The starting design is an 82-residue minibinder that lays one strand alongside a strand of its target, a phenylacetic acid degradation-like protein from Gammaproteobacteria, and rests two helices against a target helix. Every structure and outcome here is a model's prediction, plausible but untested by experiment.

Target sequence: MTLFHHSNHLYTVHAIAMCNMAELAGGMMADVSIPVNSHWIPVGMTVEYLKKAKIDLTARAQGENIDWNTEGDKLLPVEVKDTEGNVVFKAEITMNVRIT

Starting binder: QRASARAIFAEDADDEEGGYWIQFRIIGDDGVEIKVNVSVATEELRERLREMLREAFREEPGAKSAAEIILALLAVLRRRLQ

A model of the two together, with the target as the first chain:
Amino acid sequence: MTLFHHSNHLYTVHAIAMCNMAELAGGMMADVSIPVNSHWIPVGMTVEYLKKAKIDLTARAQGENIDWNTEGDKLLPVEVKDTEGNVVFKAEITMNVRIT
Amino acid sequence: QRASARAIFAEDADDEEGGYWIQFRIIGDDGVEIKVNVSVATEELRERLREMLREAFREEPGAKSAAEIILALLAVLRRRLQ
């Protein structure tokens, strides 16, 4: 069980990093976009691991069409690509906006 | 004492898909480069996003991997959630 353990450890580290990249992108976007008398709460995230990620990574989060000025759940798709342009990870982040 | 910190670079990114794009680049002491491309609805929001990231990392220690830098940013962001 030694080689299997080491391989899984490396894959797990990249998987956690990609989730954190997605969360960072979504959280920063939400924080600057919501109205002044509101707040946002992370609700959850669904993820797909599409390919083994071993190299420098680029996350992409497109938020300009999300309506941050209303109360409710906001859904943000996030993709992570490797340096060859392959999509290695996809996420959909749910963030809730409350207007106070 | 020499301060040796990996830099976070934030640059406007042109994209024909609409929105106001900014790319944040995180380069760890492990040589790993992480890029995060984010779009928002206005140029003012893009500038706020750039400043928020730079403020969050003004006191970044020098010896951190790219993954550790991302975790540090998340910790700062989570404190802003009240």

Binder strand 3, from Glu33 to Ser39, makes backbone hydrogen bonds with target Leu57, Ala59, Ala61 and Gly63. Its nonpolar side chains join the binder helices in covering target Met21, Leu24, Ala25, Met28, Met29 and Val32. Salt bridges reach target Glu23, Asp31 and Arg60. Below, residues belong to the binder unless marked as the target's, and the parent is the best design so far.

Problem: What follows from p.Glu17Pro in a loop and p.Val40Leu in strand 3?

Solution: Predicted affinity decreases, so the parent stays. Pro17 loses the salt bridge to target Arg60, Leu40 only grazes the target, and the binder shifts, breaking the backbone hydrogen bonds of Glu33. Proline may restrict the loop unhelpfully, though neither substitution is tested alone.

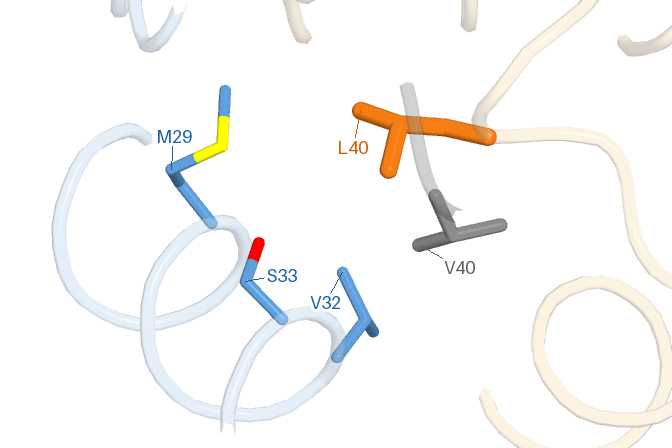
Here p.Val40Leu appears near target Met29, Val32 and Ser33, with the old binder overlaid on the new pose (old side chain gray, new orange, target blue). The close-ups each come from a single predicted structure, whose polar contacts are dashed; only those that persist from model to model count as bonds in the text.

Problem: How does the calculation judge p.Asp15Ala in a loop with p.Arg78Glu in helix 2?

Solution: It is indifferent, and the parent is kept. Salt bridges to target Arg60 and Glu23 both disappear, suggesting that they add little, as is common for charge pairs that compete with water.

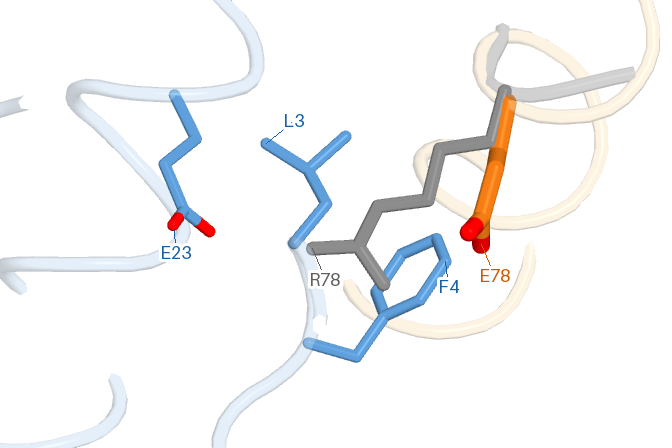
The substitution p.Arg78Glu is shown with target Leu3, Phe4 and Glu23.

Problem: What about p.Asp15Glu, paired with p.Leu74Asn in helix 2?

Solution: Predicted affinity holds about level, and neither is adopted. Glu15 keeps its charge but loses target Arg60. Leu74 lies against target Asn20, Glu23 and Leu24; Asn74 still touches the latter two and hydrogen-bonds to the target backbone, perhaps offsetting the lost nonpolar surface.

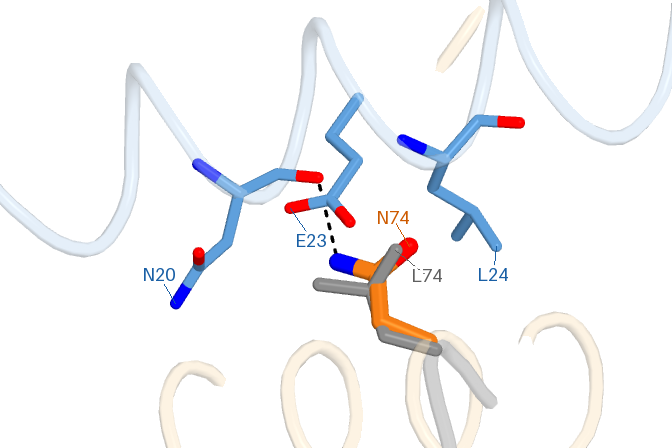
Target Asn20, Glu23 and Leu24 are drawn around p.Leu74Asn.

Problem: Suppose we make p.Gly18Ala in a loop and p.Trp21Phe in strand 2?

Solution: The calculation finds little difference, so the parent remains. Position 18 has almost no contact to lose. The smaller ring at 21 gives up target Arg60, Ala61 and Gln62, so that packing appears dispensable.

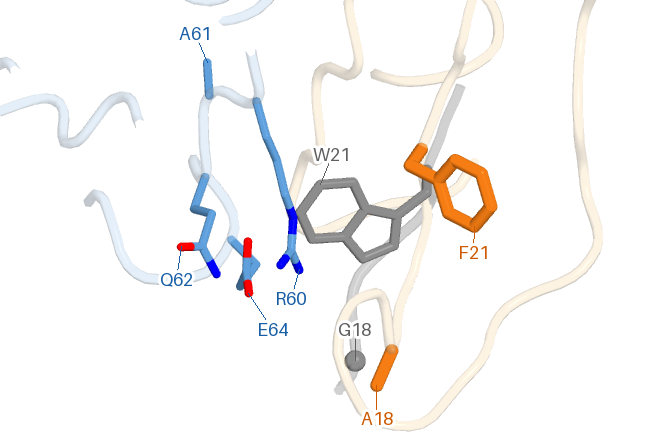
Both p.Trp21Phe and p.Gly18Ala appear with target Arg60, Ala61, Gln62 and Glu64.

Problem: What do the loop substitutions p.Ala41Asn and p.Gln82Thr do?

Solution: They leave predicted binding much as it is and are set aside. Asn41 keeps alanine's contact with target Glu64 and adds a hydrogen bond to the backbone of target Ile66, which may merely repay the cost of shedding water. Position 82 loses only a glancing contact.

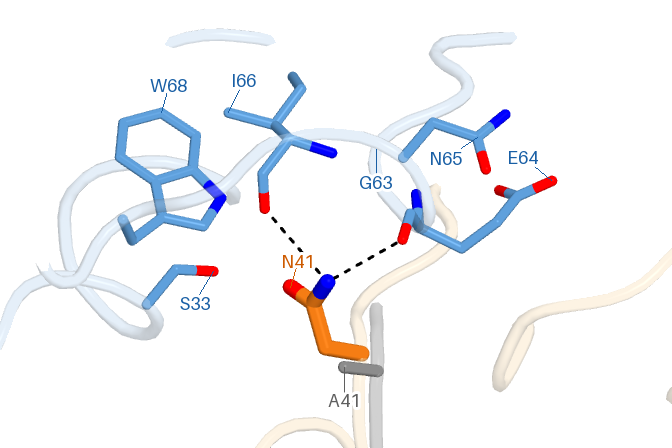
This view shows p.Ala41Asn with target Ser33, Glu64, Ile66 and their neighbors.

Problem: How does a candidate with p.Val38Asp in strand 3 and p.Leu74Arg fare?

Solution: The pair is predicted to impair binding and is dropped. Arg74 trades its packing for a salt bridge to target Glu23, Asp38 abandons target Ala25 and Met29, and the binder moves. A carboxylate facing that nonpolar patch is a likely cause, although Arg74 may contribute.

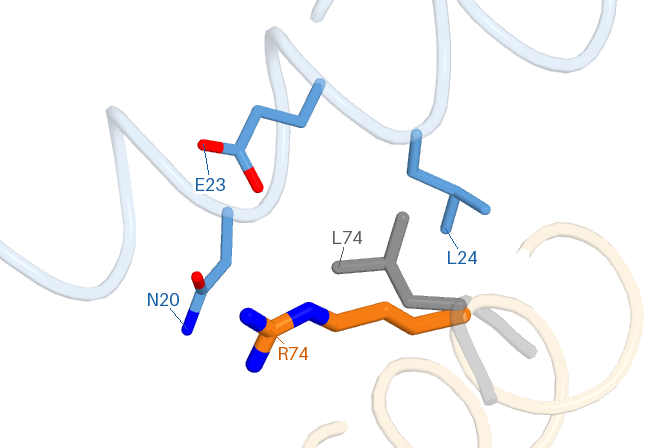
The substitution p.Leu74Arg is drawn beside target Asn20, Glu23 and Leu24.

Problem: What happens with p.Glu33Arg in strand 3 and p.Leu45Ile in helix 1?

Solution: Predicted affinity decreases sharply, and the parent stays. Glu33 sits near the like-charged target Asp56, so reversing its charge looks attractive. Yet Arg33 finds no lasting partner, the binder shifts, and backbone pairing with target Leu57 is lost. Position 45 moves from target Ser33 to target Val32. Disrupted strand pairing plausibly explains the loss, whichever substitution triggers it.

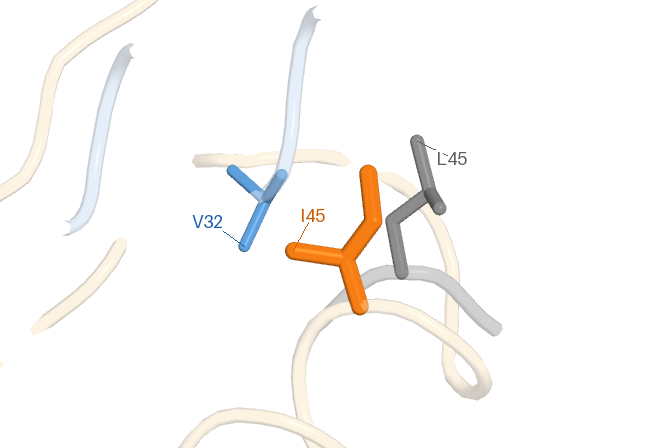
With the old binder overlaid on the new pose, p.Leu45Ile appears beside target Val32.

Problem: Where do p.Ser39Arg and p.Val40Leu, neighbors in strand 3, lead?

Solution: They come out about even in the calculation and are not retained. Arg39 preserves the strand pairing, hydrogen-bonds to target Gln62 and forms a salt bridge with target Glu64, while Leu40 remains marginal. Packing lost at Trp21, Val38 and Ile70 may cancel the gains.

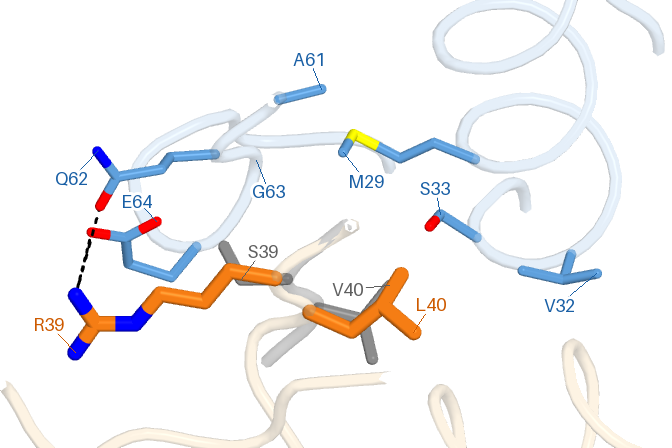
Here p.Ser39Arg and p.Val40Leu appear with target Met29, Val32, Ser33 and Ala61 through Glu64.

Problem: What should we expect from p.Glu17Asp with p.Phe24Pro in strand 2?

Solution: Predicted affinity is essentially unchanged, as is the choice of parent. Asp17 loses target Arg60, Pro24 loses target Met28, and Trp21 disengages. New contacts elsewhere, including Ile70 against target Leu24, may compensate, but do not fully explain why a strand tolerates proline.

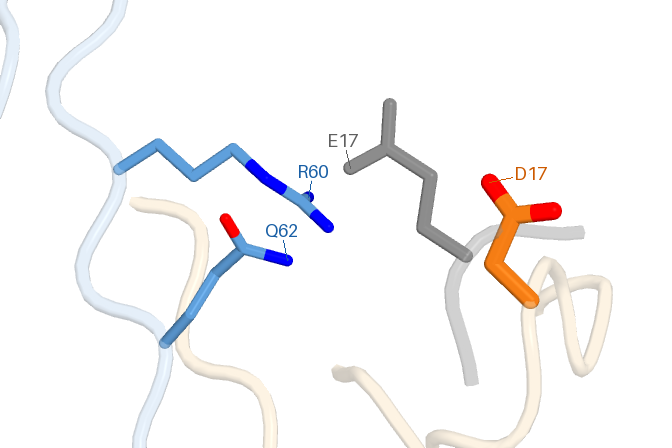
Target Arg60 and Gln62 accompany p.Glu17Asp.

Problem: How does helix 1 respond to p.Leu45Val and p.Leu49Met?

Solution: The calculation has no clear preference, so the parent stands. Both keep their target partners, with Val45 adding target Val32 and Met49 adding target Met29. Touching more residues need not mean fitting better.

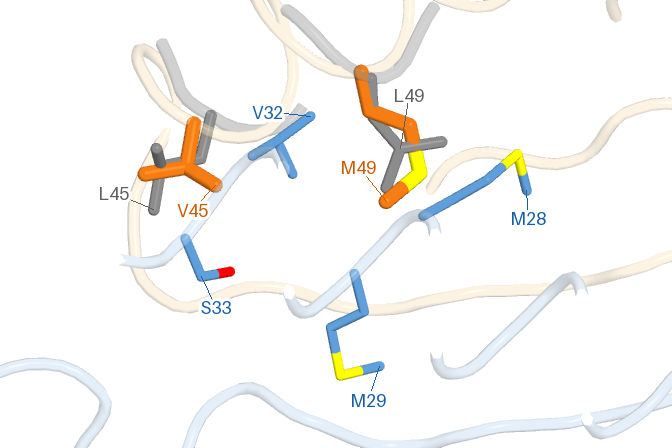
Both p.Leu49Met and p.Leu45Val are shown with target Met28, Met29, Val32 and Ser33.

Problem: What if p.Leu74Asn returns alongside p.Ala41Arg?

Solution: This candidate is strongly disfavored by the calculation and is discarded. Asn74 makes the same contacts as in its earlier, neutral appearance, which casts suspicion on Arg41. That long, charged side chain only brushes target Glu64, where alanine packs, and Glu33 loses its pairing with target Leu57. The size of the drop is hard to read from these contacts.

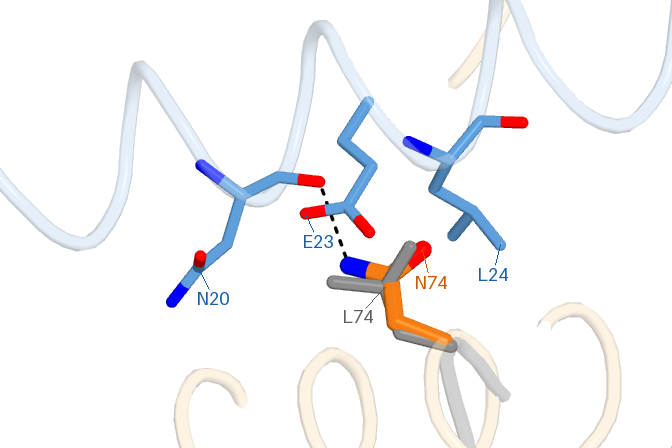
The view shows p.Leu74Asn among target Asn20, Glu23 and Leu24.

Problem: What is the effect of p.Arg78Ala and p.Leu81Met in helix 2?

Solution: Predicted binding hardly moves, and neither is carried forward. Ala78 gives up the salt bridge to target Glu23, again without apparent cost. Met81 keeps target Trp40 and also reaches target Pro42.

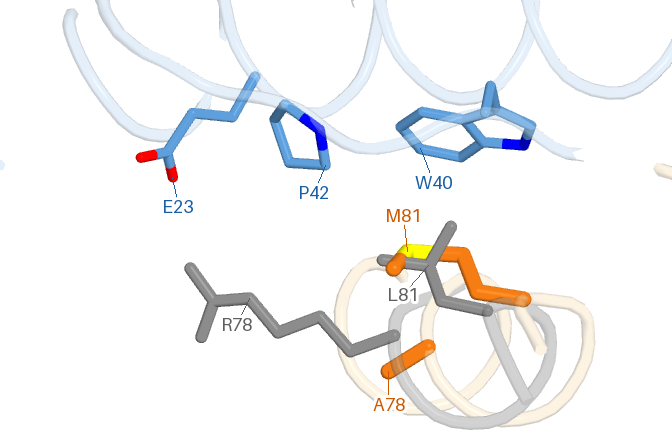
Here p.Leu81Met and p.Arg78Ala appear with target Glu23, Trp40 and Pro42.

Problem: What comes of p.Val36Ile in strand 3 and p.Leu77Ile in helix 2?

Solution: Predicted affinity increases, and this candidate becomes the parent. Ile36, one carbon larger, keeps target Ala25 and exchanges target Ala59 for target Leu24. Ile77 keeps target Gly27 and Trp40 and exchanges target Asp31 for target Met28. Both now meet more of the target helix's nonpolar face, probably a better match, though their contributions cannot be separated.

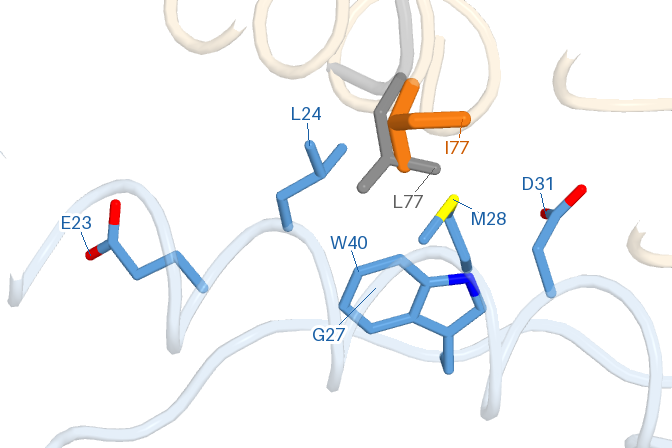
The substitution p.Leu77Ile is shown with target Gly27, Met28, Asp31, Trp40 and their neighbors.

Problem: On this parent, what do p.Ile34Leu in strand 3 and p.Met52Leu in helix 1 do?

Solution: They are predicted to improve binding, and both carry forward. Leu34 holds target Met21 and adds target Leu57, spanning helix and strand. Leu52 keeps target Met28 and Asp31 but releases target Val32, which Leu45 now touches. A closer nonpolar fit is the likely reason, with neither substitution isolated.

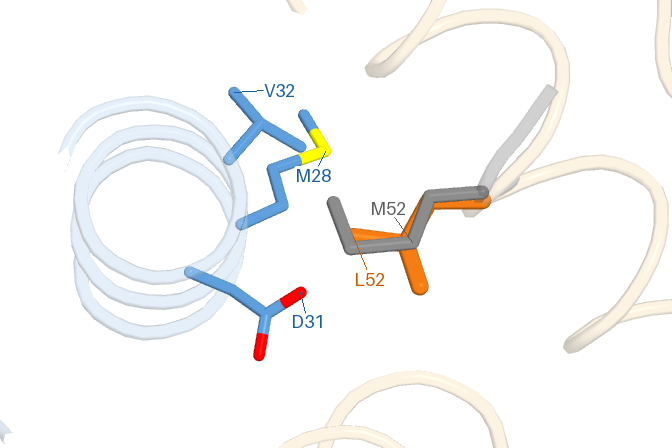
Target Met28, Asp31 and Val32 are drawn around p.Met52Leu.

Problem: How does strand 3 take p.Asn37Glu with p.Ser39Arg?

Solution: The calculation disfavors them, and the parent stays. Backbone pairing survives and salt bridges form with target Arg60 and Glu64, but Ile36 loses target Ala25 and Val38 loses target Met29. The new charge pairs seem a poor exchange for that packing.

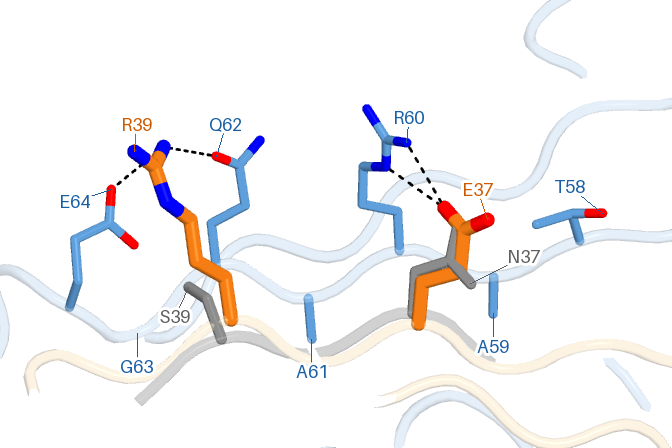
Both p.Ser39Arg and p.Asn37Glu appear along target Thr58 through Glu64.

Problem: What results from p.Ala41Ile with p.Leu73Tyr in helix 2?

Solution: Predicted affinity decreases greatly, and both are rejected. Ile41 meets target Val32 instead of target Glu64, Tyr73 loses target Leu24, and the binder is displaced. Either side chain may be too bulky for its site.

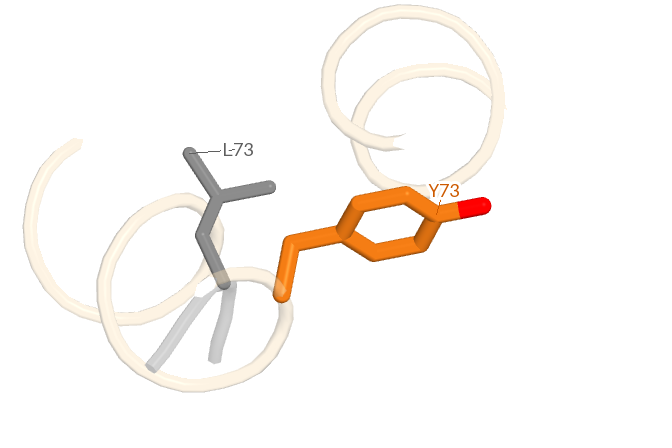
The old binder is overlaid on the new pose at p.Leu73Tyr, with no target residue near enough to draw.

The best design overall carries p.Ile34Leu, p.Val36Ile, p.Met52Leu and p.Leu77Ile, with higher predicted affinity than the start and a confidently modelled interface.

Final binder: QRASARAIFAEDADDEEGGYWIQFRIIGDDGVELKINVSVATEELRERLRELLREAFREEPGAKSAAEIILALLAVIRRRLQ

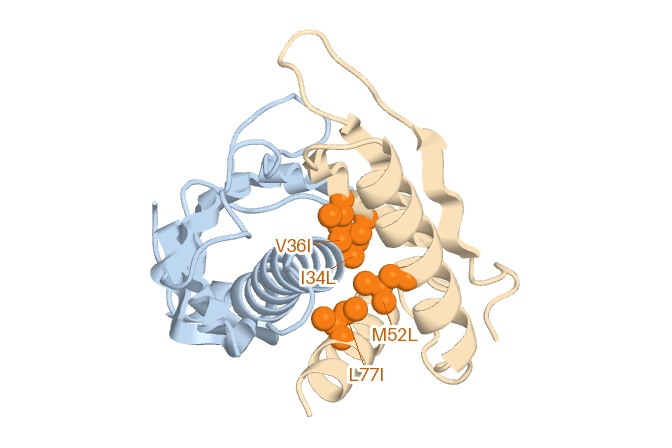
The final complex shows the target in pale blue, the binder in pale orange and the substituted side chains as orange spheres.

For this target, the predictions favor a binder strand, positions 33 to 39, paired through its backbone with the target strand, together with aliphatic side chains fitted to the target helix. Leu34, Ile36 and Val38 cover target Met21, Leu24, Ala25 and Met29; Leu52 and Ile77 meet target Met28; and Leu73 rests on target Leu24. Position 41 appears to suit a compact residue such as alanine or asparagine. Extra salt bridges bring no computed gain. Since substitutions come in pairs, the warnings are inferences: avoid proline at 17, arginine at 33, an acid at 38, and bulky replacements at 41 or 73.